Mutating an antibody Fv against an adhesin from Microvirgula aerodenitrificans

The target adhesin, possibly a single domain of it: MERLGLSNNASGQEILADHFKMVSQGKGNIINSFTNKYGSFEVRDSLLIGSSGKAVKLETTFQKMPDGSRRVIATIPRR

The starting antibody: VH: EVQLVESGGGLVQPGGSLRLSCAASGYTFTDDFVHWVRQAPGKGLEWVGYNNYKNGETNYNEKFKGRFTISSDKSKNTAYLQMNSLRAEDTAVYYCSREVGMRGYDYWGQGTLVTVSS VL: DIQMTQSPSSLSASVGDRVTITCRASQAVYFFLAWYQQKPGKAPKLLIYSATSLQTGVPSRFSGSGSGTDFTLTISSLQPEDFATYYCQEDGLDPSTFGQGTKVEIK

Predicted complex (target, then binder):
């Protein structure tokens, strides 16, 4: 968050939420998928660019919901 | 306040049976997992199995296959661990714990001791 | 079954030390990795869930890192109440598996 110039407040959280919504709708960004006792999941990669112009690569795990939507479960920064 | 309380432990001879209970208060088991975890004296933690309250699914560590059965009674807000054909190596403290929303096991009971000895 | 290997099995440290404990899975567990603290005679206490998320009420000196197969618990400045045994756990695959534990002792 702070590394990108994003505040840990409502504005910064909205930027992340918008980013994850875009990522969940992407094509060709799924790097893995799996199923377990909790359901079915997709791992997607993305690039988040902050207001400072700095970027971080993210690996974000989404749960595939029964209605076809994707719920963010975890996100991990990569280099 | 969420509390989990195990009961039903005690001394039993090899080949015997015990039923452990895990009663919840301050919380109703609904869309979550109840896990059983045991710890032999001086040893580490060992997962026994779970009951998925949403759909009734159970699953077990293969080590206990055919000897242990996990069940629940929603009307009593209680989970159970039925242990049959007990062996000396089953001597352990048995814990129940809950898991909600993939957020780890955030509440644990105090544990109930099972001693299997002749 | 997944094997979870903690390193080290035990360590001695002084108050104020930075302590690092590692956990290695025999296959990918993604982020379904938790860390627990246990003191003698007590139930385990959840510290970290989803590999990196700090449980409510846990001091910020505890942190988790890693993904996939290699995970680390770090205590940035060891306190007297942190002398305990620590366990990692994978819980995304059946059966769930705990590491063998790491005992942190006073030097």

The site spans strands bearing Asn32, Phe34, Asn36, Phe41, Val43, Thr61, Ile73, Ala74 and Ile76, plus the loop residues Lys37 and Tyr38. Antibody residues are marked heavy or light and numbered sequentially along each chain; unmarked residues are the target's. All structures and outcomes here are computed, not measured. Each design is compared with the baseline, the best design so far, which is initially the starting antibody.

Design 1. What does light Y30N + F32H do? Light Tyr30 hydrogen-bonds to Asn32 and rests on Phe34, while light Phe32 lies against Phe34, Tyr38 and Phe41. Result: The pair is predicted to be harmful. The asparagine loses the Asn32 bond, and the histidine bonds to Asn36 but leaves both phenylalanines. Polar replacements probably suit this aromatic patch poorly.

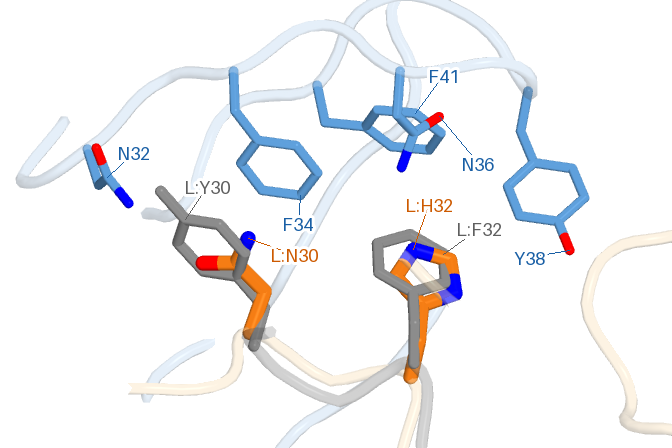
Light Y30N + F32H near target Asn32, Phe34 and Tyr38, with old side chains gray, new ones orange and target residues blue. Throughout, dashed lines are the polar contacts of just the one model drawn; the text counts only contacts that most of the models share.

Design 2. How does heavy M102L + light Y30R fare? Heavy Met102 touches Tyr38 and Phe41, and light Tyr30 touches Asn32 and Phe34. Result: The predicted effect is negative. No reliable pose emerges, so contacts cannot explain the loss.

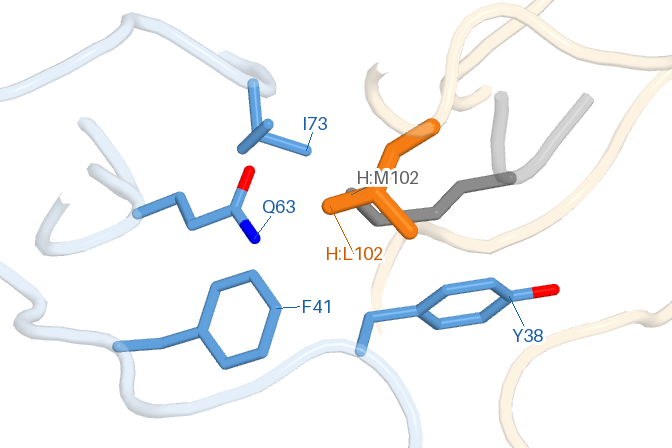
Heavy M102L with target Tyr38, Phe41 and Ile73.

Design 3. What about light Y30V + F32M, which swaps both rings bordering Phe34 for aliphatic side chains? Result: This is predicted to be harmful, and the antibody's placement is uncertain. Hydrophobicity alone may not be enough here.

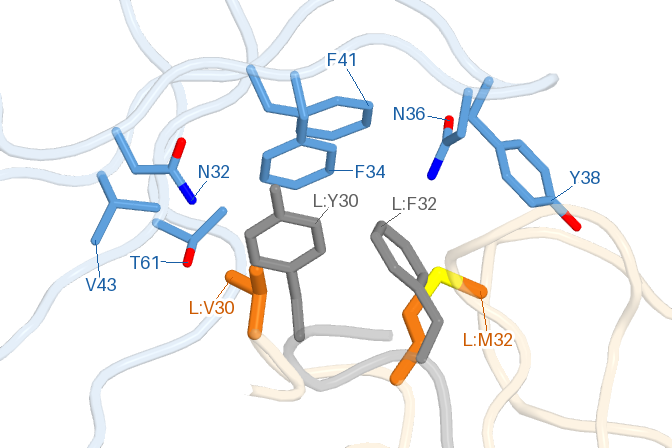
Light Y30V + F32M with target Phe34, Tyr38 and Phe41.

Design 4. What follows from heavy H35E + light F32L? Heavy His35 only grazes Lys37, and light Phe32 meets Phe34, Tyr38 and Phe41. Result: The pair is predicted to be harmless. The glutamate forms a salt bridge with Lys37 as light Asp91 loses its own, and the leucine keeps only Phe34. Gains and losses may cancel.

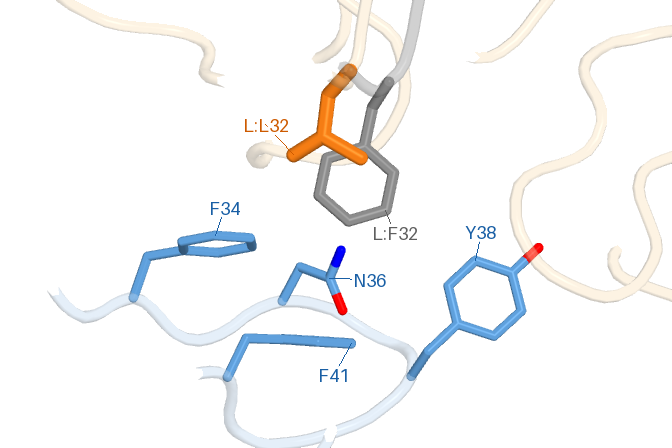
Light F32L with target Phe34, Tyr38 and Phe41.

Design 5. How do threonines fit in light F31T + G92T? Light Phe31 covers Thr61, Ile73 and Ala74, and the backbone of light Gly92 bonds to Asn36. Result: The predicted effect is neutral. Light Thr31 shifts to Ala74 and Ile76, while light Thr92 keeps the backbone bond and reaches Phe34. Position 31 apparently needs no ring.

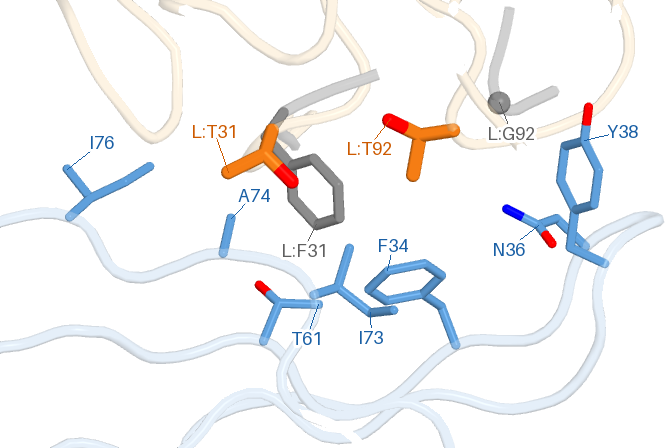
Light F31T + G92T with target Phe34, Asn36, Ala74 and Ile76.

Design 6. What happens with heavy F33S + light F31Y? Heavy Phe33 leans on Lys37 and Tyr38, and light Phe31 on Thr61, Ile73 and Ala74. Result: The predicted effect is strongly negative, with no dependable pose. Serine may be too small to cover the loop, though the tyrosine could also contribute.

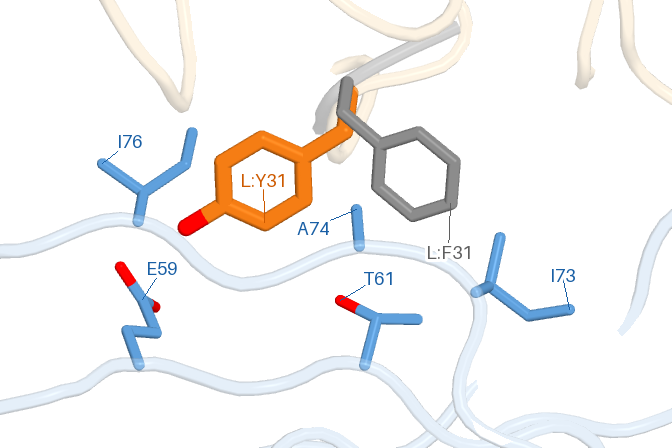
Light F31Y with target Thr61, Ile73 and Ala74.

Design 7. And if the rings on that loop and on the Ala74 patch change through heavy F33P + light F31H? Result: This is predicted to be very harmful. The pose is again unresolved; losing heavy Phe33 is a shared suspect, but its effect is not isolated.

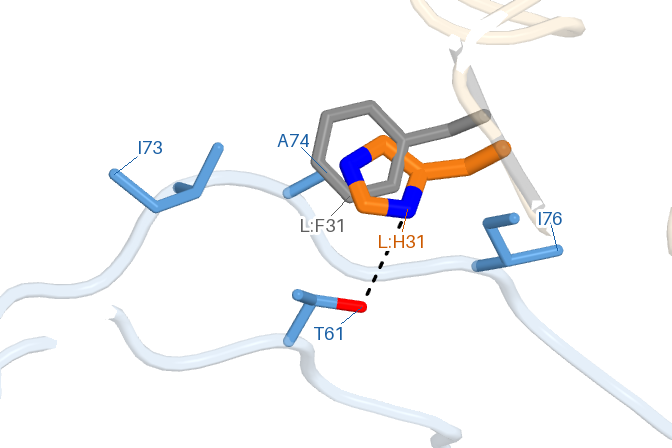
Light F31H with target Thr61, Ile73 and Ala74.

Design 8. What does heavy N52D + E99D change? Heavy Asn52 has no lasting target contact, while heavy Glu99 touches and hydrogen-bonds to Tyr38. Result: The mutations are predicted to be harmless. Heavy Asp52 stays clear of the target, and heavy Asp99 keeps its hold on Tyr38, so a shorter acid seems sufficient.

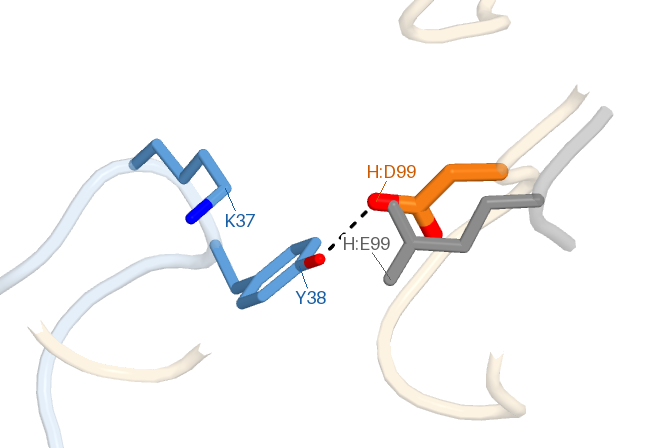
Heavy E99D with target Lys37 and Tyr38.

Design 9. How does heavy E99D + light F31I compare? The glutamate bonds to Tyr38, and the phenylalanine covers Thr61, Ile73 and Ala74. Result: The pair is predicted to be helpful, and both mutations enter the baseline. The Tyr38 bond persists, light Ile31 trades Ile73 for Ile76, and light Asp94 gains a salt bridge to Lys37. Branched isoleucine plausibly fits this aliphatic patch, although neither mutation is tested alone.

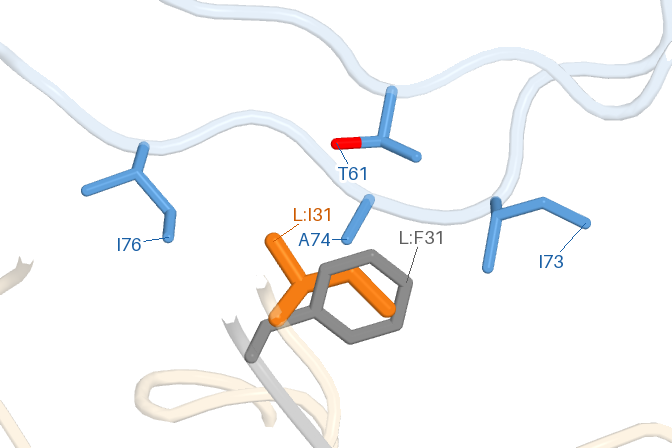
Light F31I with target Thr61, Ile73, Ala74 and Ile76.

Design 10. What comes of light A51I + G92L? Light Ala51 hardly reaches Ile76, and light Gly92 offers only its backbone to Asn36. Result: The predicted effect is positive, making this the new baseline. Light Ile51 takes over Ile76 from light Ile31, and light Leu92 meets Phe34 while keeping the backbone bond. Heavy Met102 now reaches Ile73, light Tyr30 reaches Val43, and light Asp91 settles against Tyr38. Broader hydrophobic burial is the likely reason.

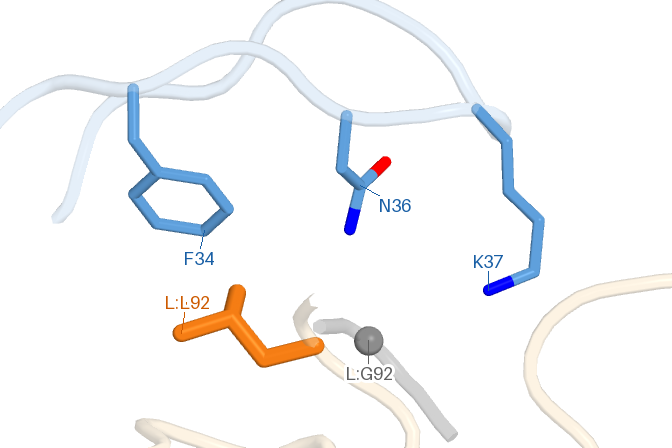
Light G92L with target Phe34, Asn36 and Lys37.

Design 11. What about heavy F33M + light F32V? Heavy Phe33 covers Lys37 and Tyr38, and light Phe32 spans Phe34, Tyr38 and Phe41. Result: This is predicted to be harmful. Methionine preserves the loop contacts, but valine keeps only Phe34, and the recent Ile73 and Val43 contacts disappear. Looser packing probably contributes.

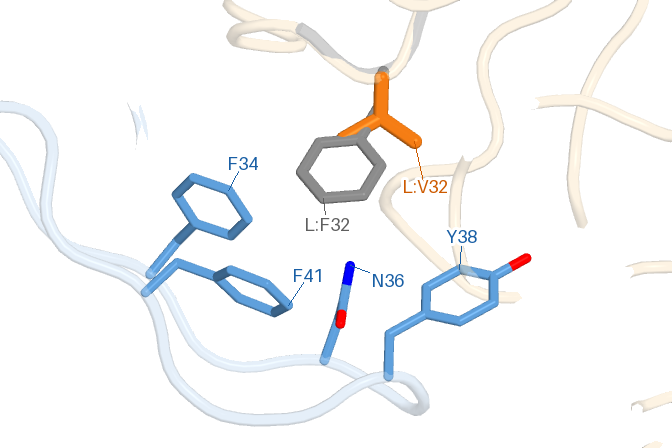
Light F32V with target Phe34, Tyr38 and Phe41.

Design 12. How do amides behave in light S50N + I51Q? Light Ser50 skims Ala74 and Ile76, and light Ile51 rests on Ile76. Result: The predicted effect is neutral. The asparagine meets Ala74, the glutamine retains Ile76, and light Ile31 adds Ile73 and Ile76. This edge seems to tolerate polar groups that maintain coverage.

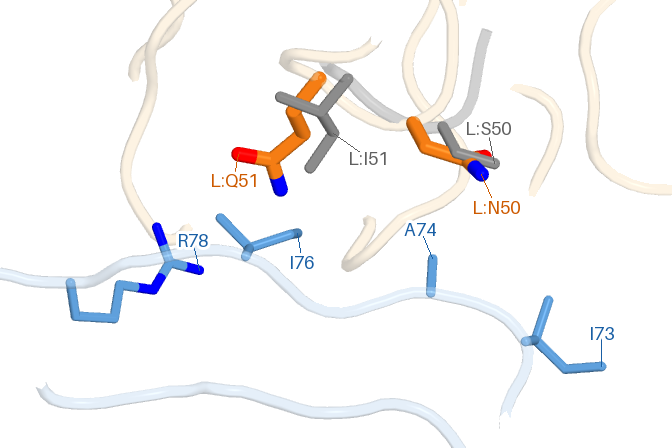
Light S50N + I51Q with target Ala74 and Ile76.

Design 13. What does light F32W + D91R bring? Light Phe32 sits among the target's aromatics, while light Asp91 pairs with Lys37 and bonds to Tyr38. Result: The pair is predicted to be harmless. Tryptophan keeps Phe34, Tyr38 and Phe41; arginine loses the salt bridge but still bonds to Tyr38. That bridge appears dispensable, perhaps because light Asp94 also engages Lys37.

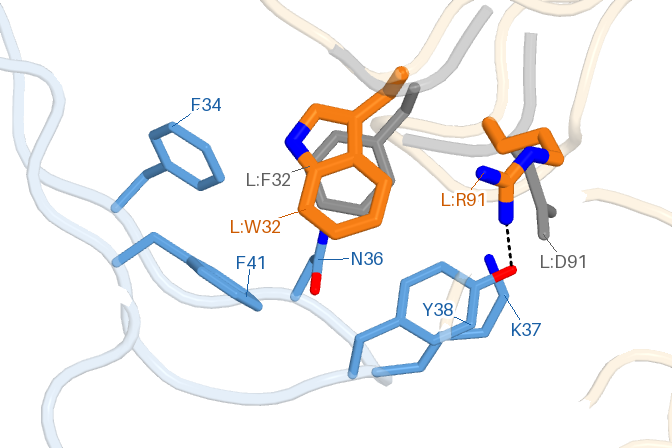
Light F32W + D91R with target Phe34, Lys37, Tyr38 and Phe41.

Design 14. Where does heavy F33G + light Y30E lead? Heavy Phe33 lies on Lys37 and Tyr38, and light Tyr30 on Asn32, Phe34 and Val43. Result: The predicted effect is strongly negative. Glycine makes no stable contact, and heavy Tyr50 and heavy Asp99 lose their packing against the loop. The glutamate keeps the Asn32 bond and Phe34 but not Val43. Uncovering the loop is a plausible cause.

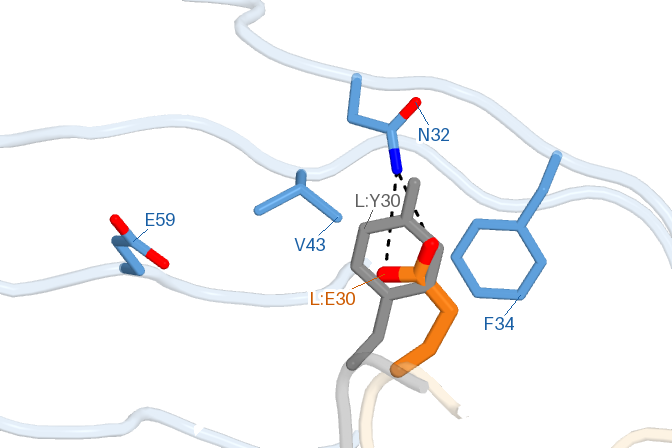
Light Y30E with target Asn32, Phe34 and Val43.

Design 15. What happens with heavy G101T + light F32P? Heavy Gly101 brushes Tyr38, and light Phe32 contacts Phe34, Tyr38 and Phe41. Result: This is predicted to be harmful. Threonine reaches Phe41, but proline disengages from the target and light Tyr30 loses its Asn32 bond. The new packing probably cannot replace the ring's.

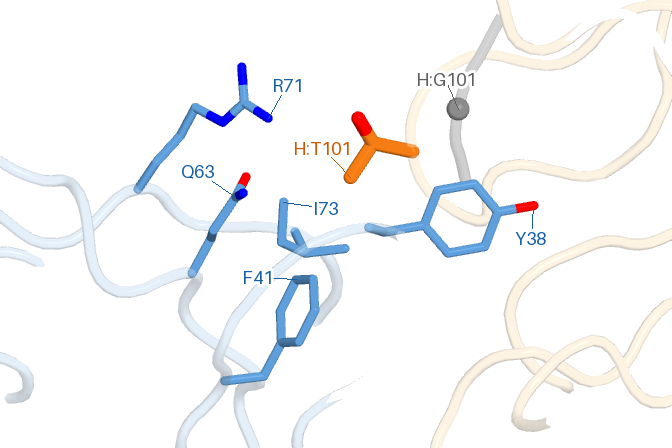
Heavy G101T with target Tyr38, Phe41 and Ile73.

Design 16. How does light S50F + L92T fare? Light Ser50 lies just off Ala74 and Ile76, while light Leu92 touches Phe34 and bonds to Asn36. Result: The predicted effect is neutral. The phenylalanine gains Ile73 and Ala74, whereas the threonine keeps the backbone bond but loses Phe34. Packing seems merely redistributed.

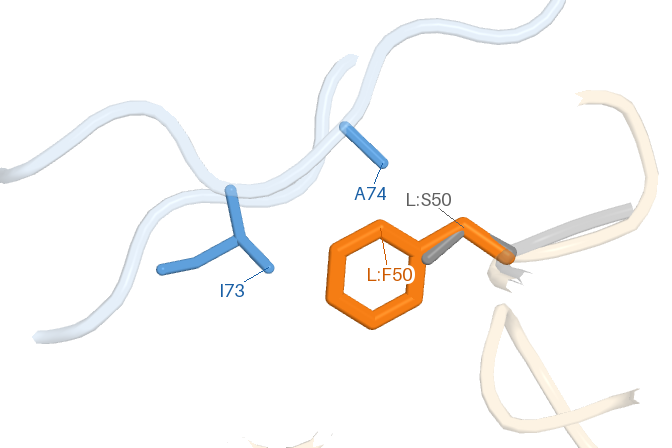
Light S50F with target Ile73 and Ala74.

Design 17. What of heavy D31N + K54R, at positions without lasting target contacts? Result: The mutations are predicted to be harmless. Neither new side chain engages the target, which likely explains the unchanged outcome.

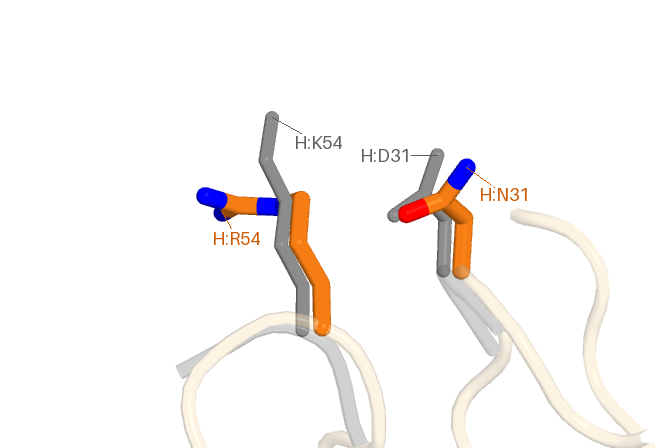
Heavy D31N + K54R, with no target residue near enough to draw.

Design 18. What does heavy Y50N + light D91R do? Heavy Tyr50 lies against Lys37, and light Asp91 engages Lys37 and Tyr38. Result: The predicted effect is neutral. The asparagine only grazes Lys37, while the arginine bonds to Tyr38 and makes a backbone hydrogen bond with Lys37. Light Tyr30 and light Leu92 lose their hydrogen bonds, and the contacts do not clearly explain why this costs nothing.

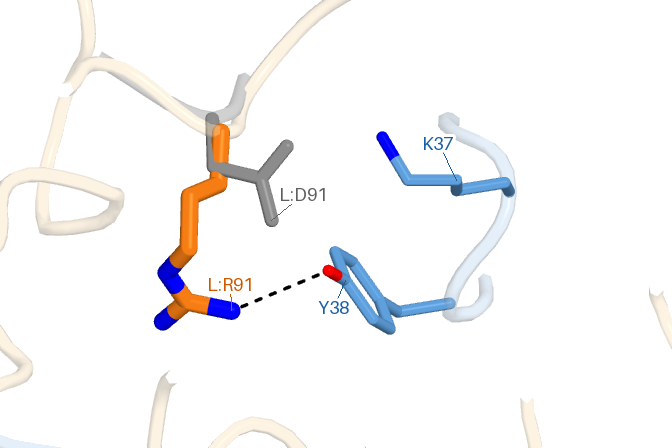
Light D91R with target Lys37 and Tyr38.

The best overall is design 10, carrying heavy E99D and light F31I + A51I + G92L. It is predicted to be far better than the start, with moderate confidence in the modelled interface.

Its sequence: VH: EVQLVESGGGLVQPGGSLRLSCAASGYTFTDDFVHWVRQAPGKGLEWVGYNNYKNGETNYNEKFKGRFTISSDKSKNTAYLQMNSLRAEDTAVYYCSRDVGMRGYDYWGQGTLVTVSS VL: DIQMTQSPSSLSASVGDRVTITCRASQAVYIFLAWYQQKPGKAPKLLIYSITSLQTGVPSRFSGSGSGTDFTLTISSLQPEDFATYYCQEDLLDPSTFGQGTKVEIK

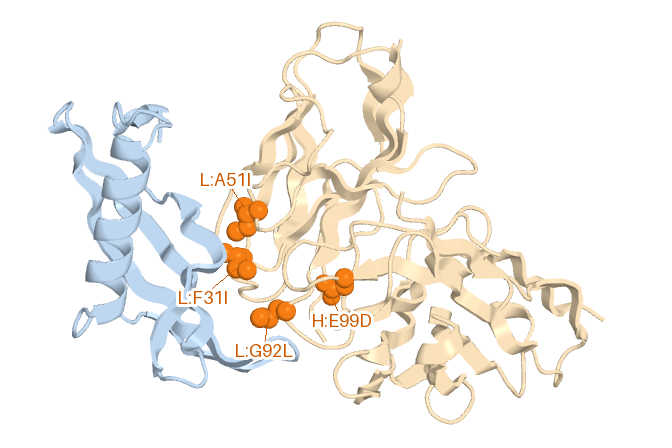
The final complex, with the target pale blue, the antibody pale orange and mutated side chains as orange spheres.

What does this target want? Since mutations come in pairs, preferences at single positions remain inferences. The predictions favor a large hydrophobic side chain at heavy 33 over Lys37 and Tyr38, preferably phenylalanine. They favor tyrosine at light 30 and a large aromatic at light 32 against Phe34, Tyr38 and Phe41, although leucine at light 32 is tolerated in one pairing. Heavy Met102 completes that packing.

The gains come with branched hydrophobic residues: isoleucine at light 31 and 51 along Thr61, Ala74 and Ile76, and leucine at light 92 beside Phe34. An acid at heavy 99 supplies a hydrogen bond to Tyr38, and acids at light 91 and 94 complement Lys37, though light 91 also accepts arginine.

The predictions argue against glycine, serine or proline at heavy 33, which accompany the largest losses, against replacing light Tyr30, and against valine, proline, histidine or methionine at light 32.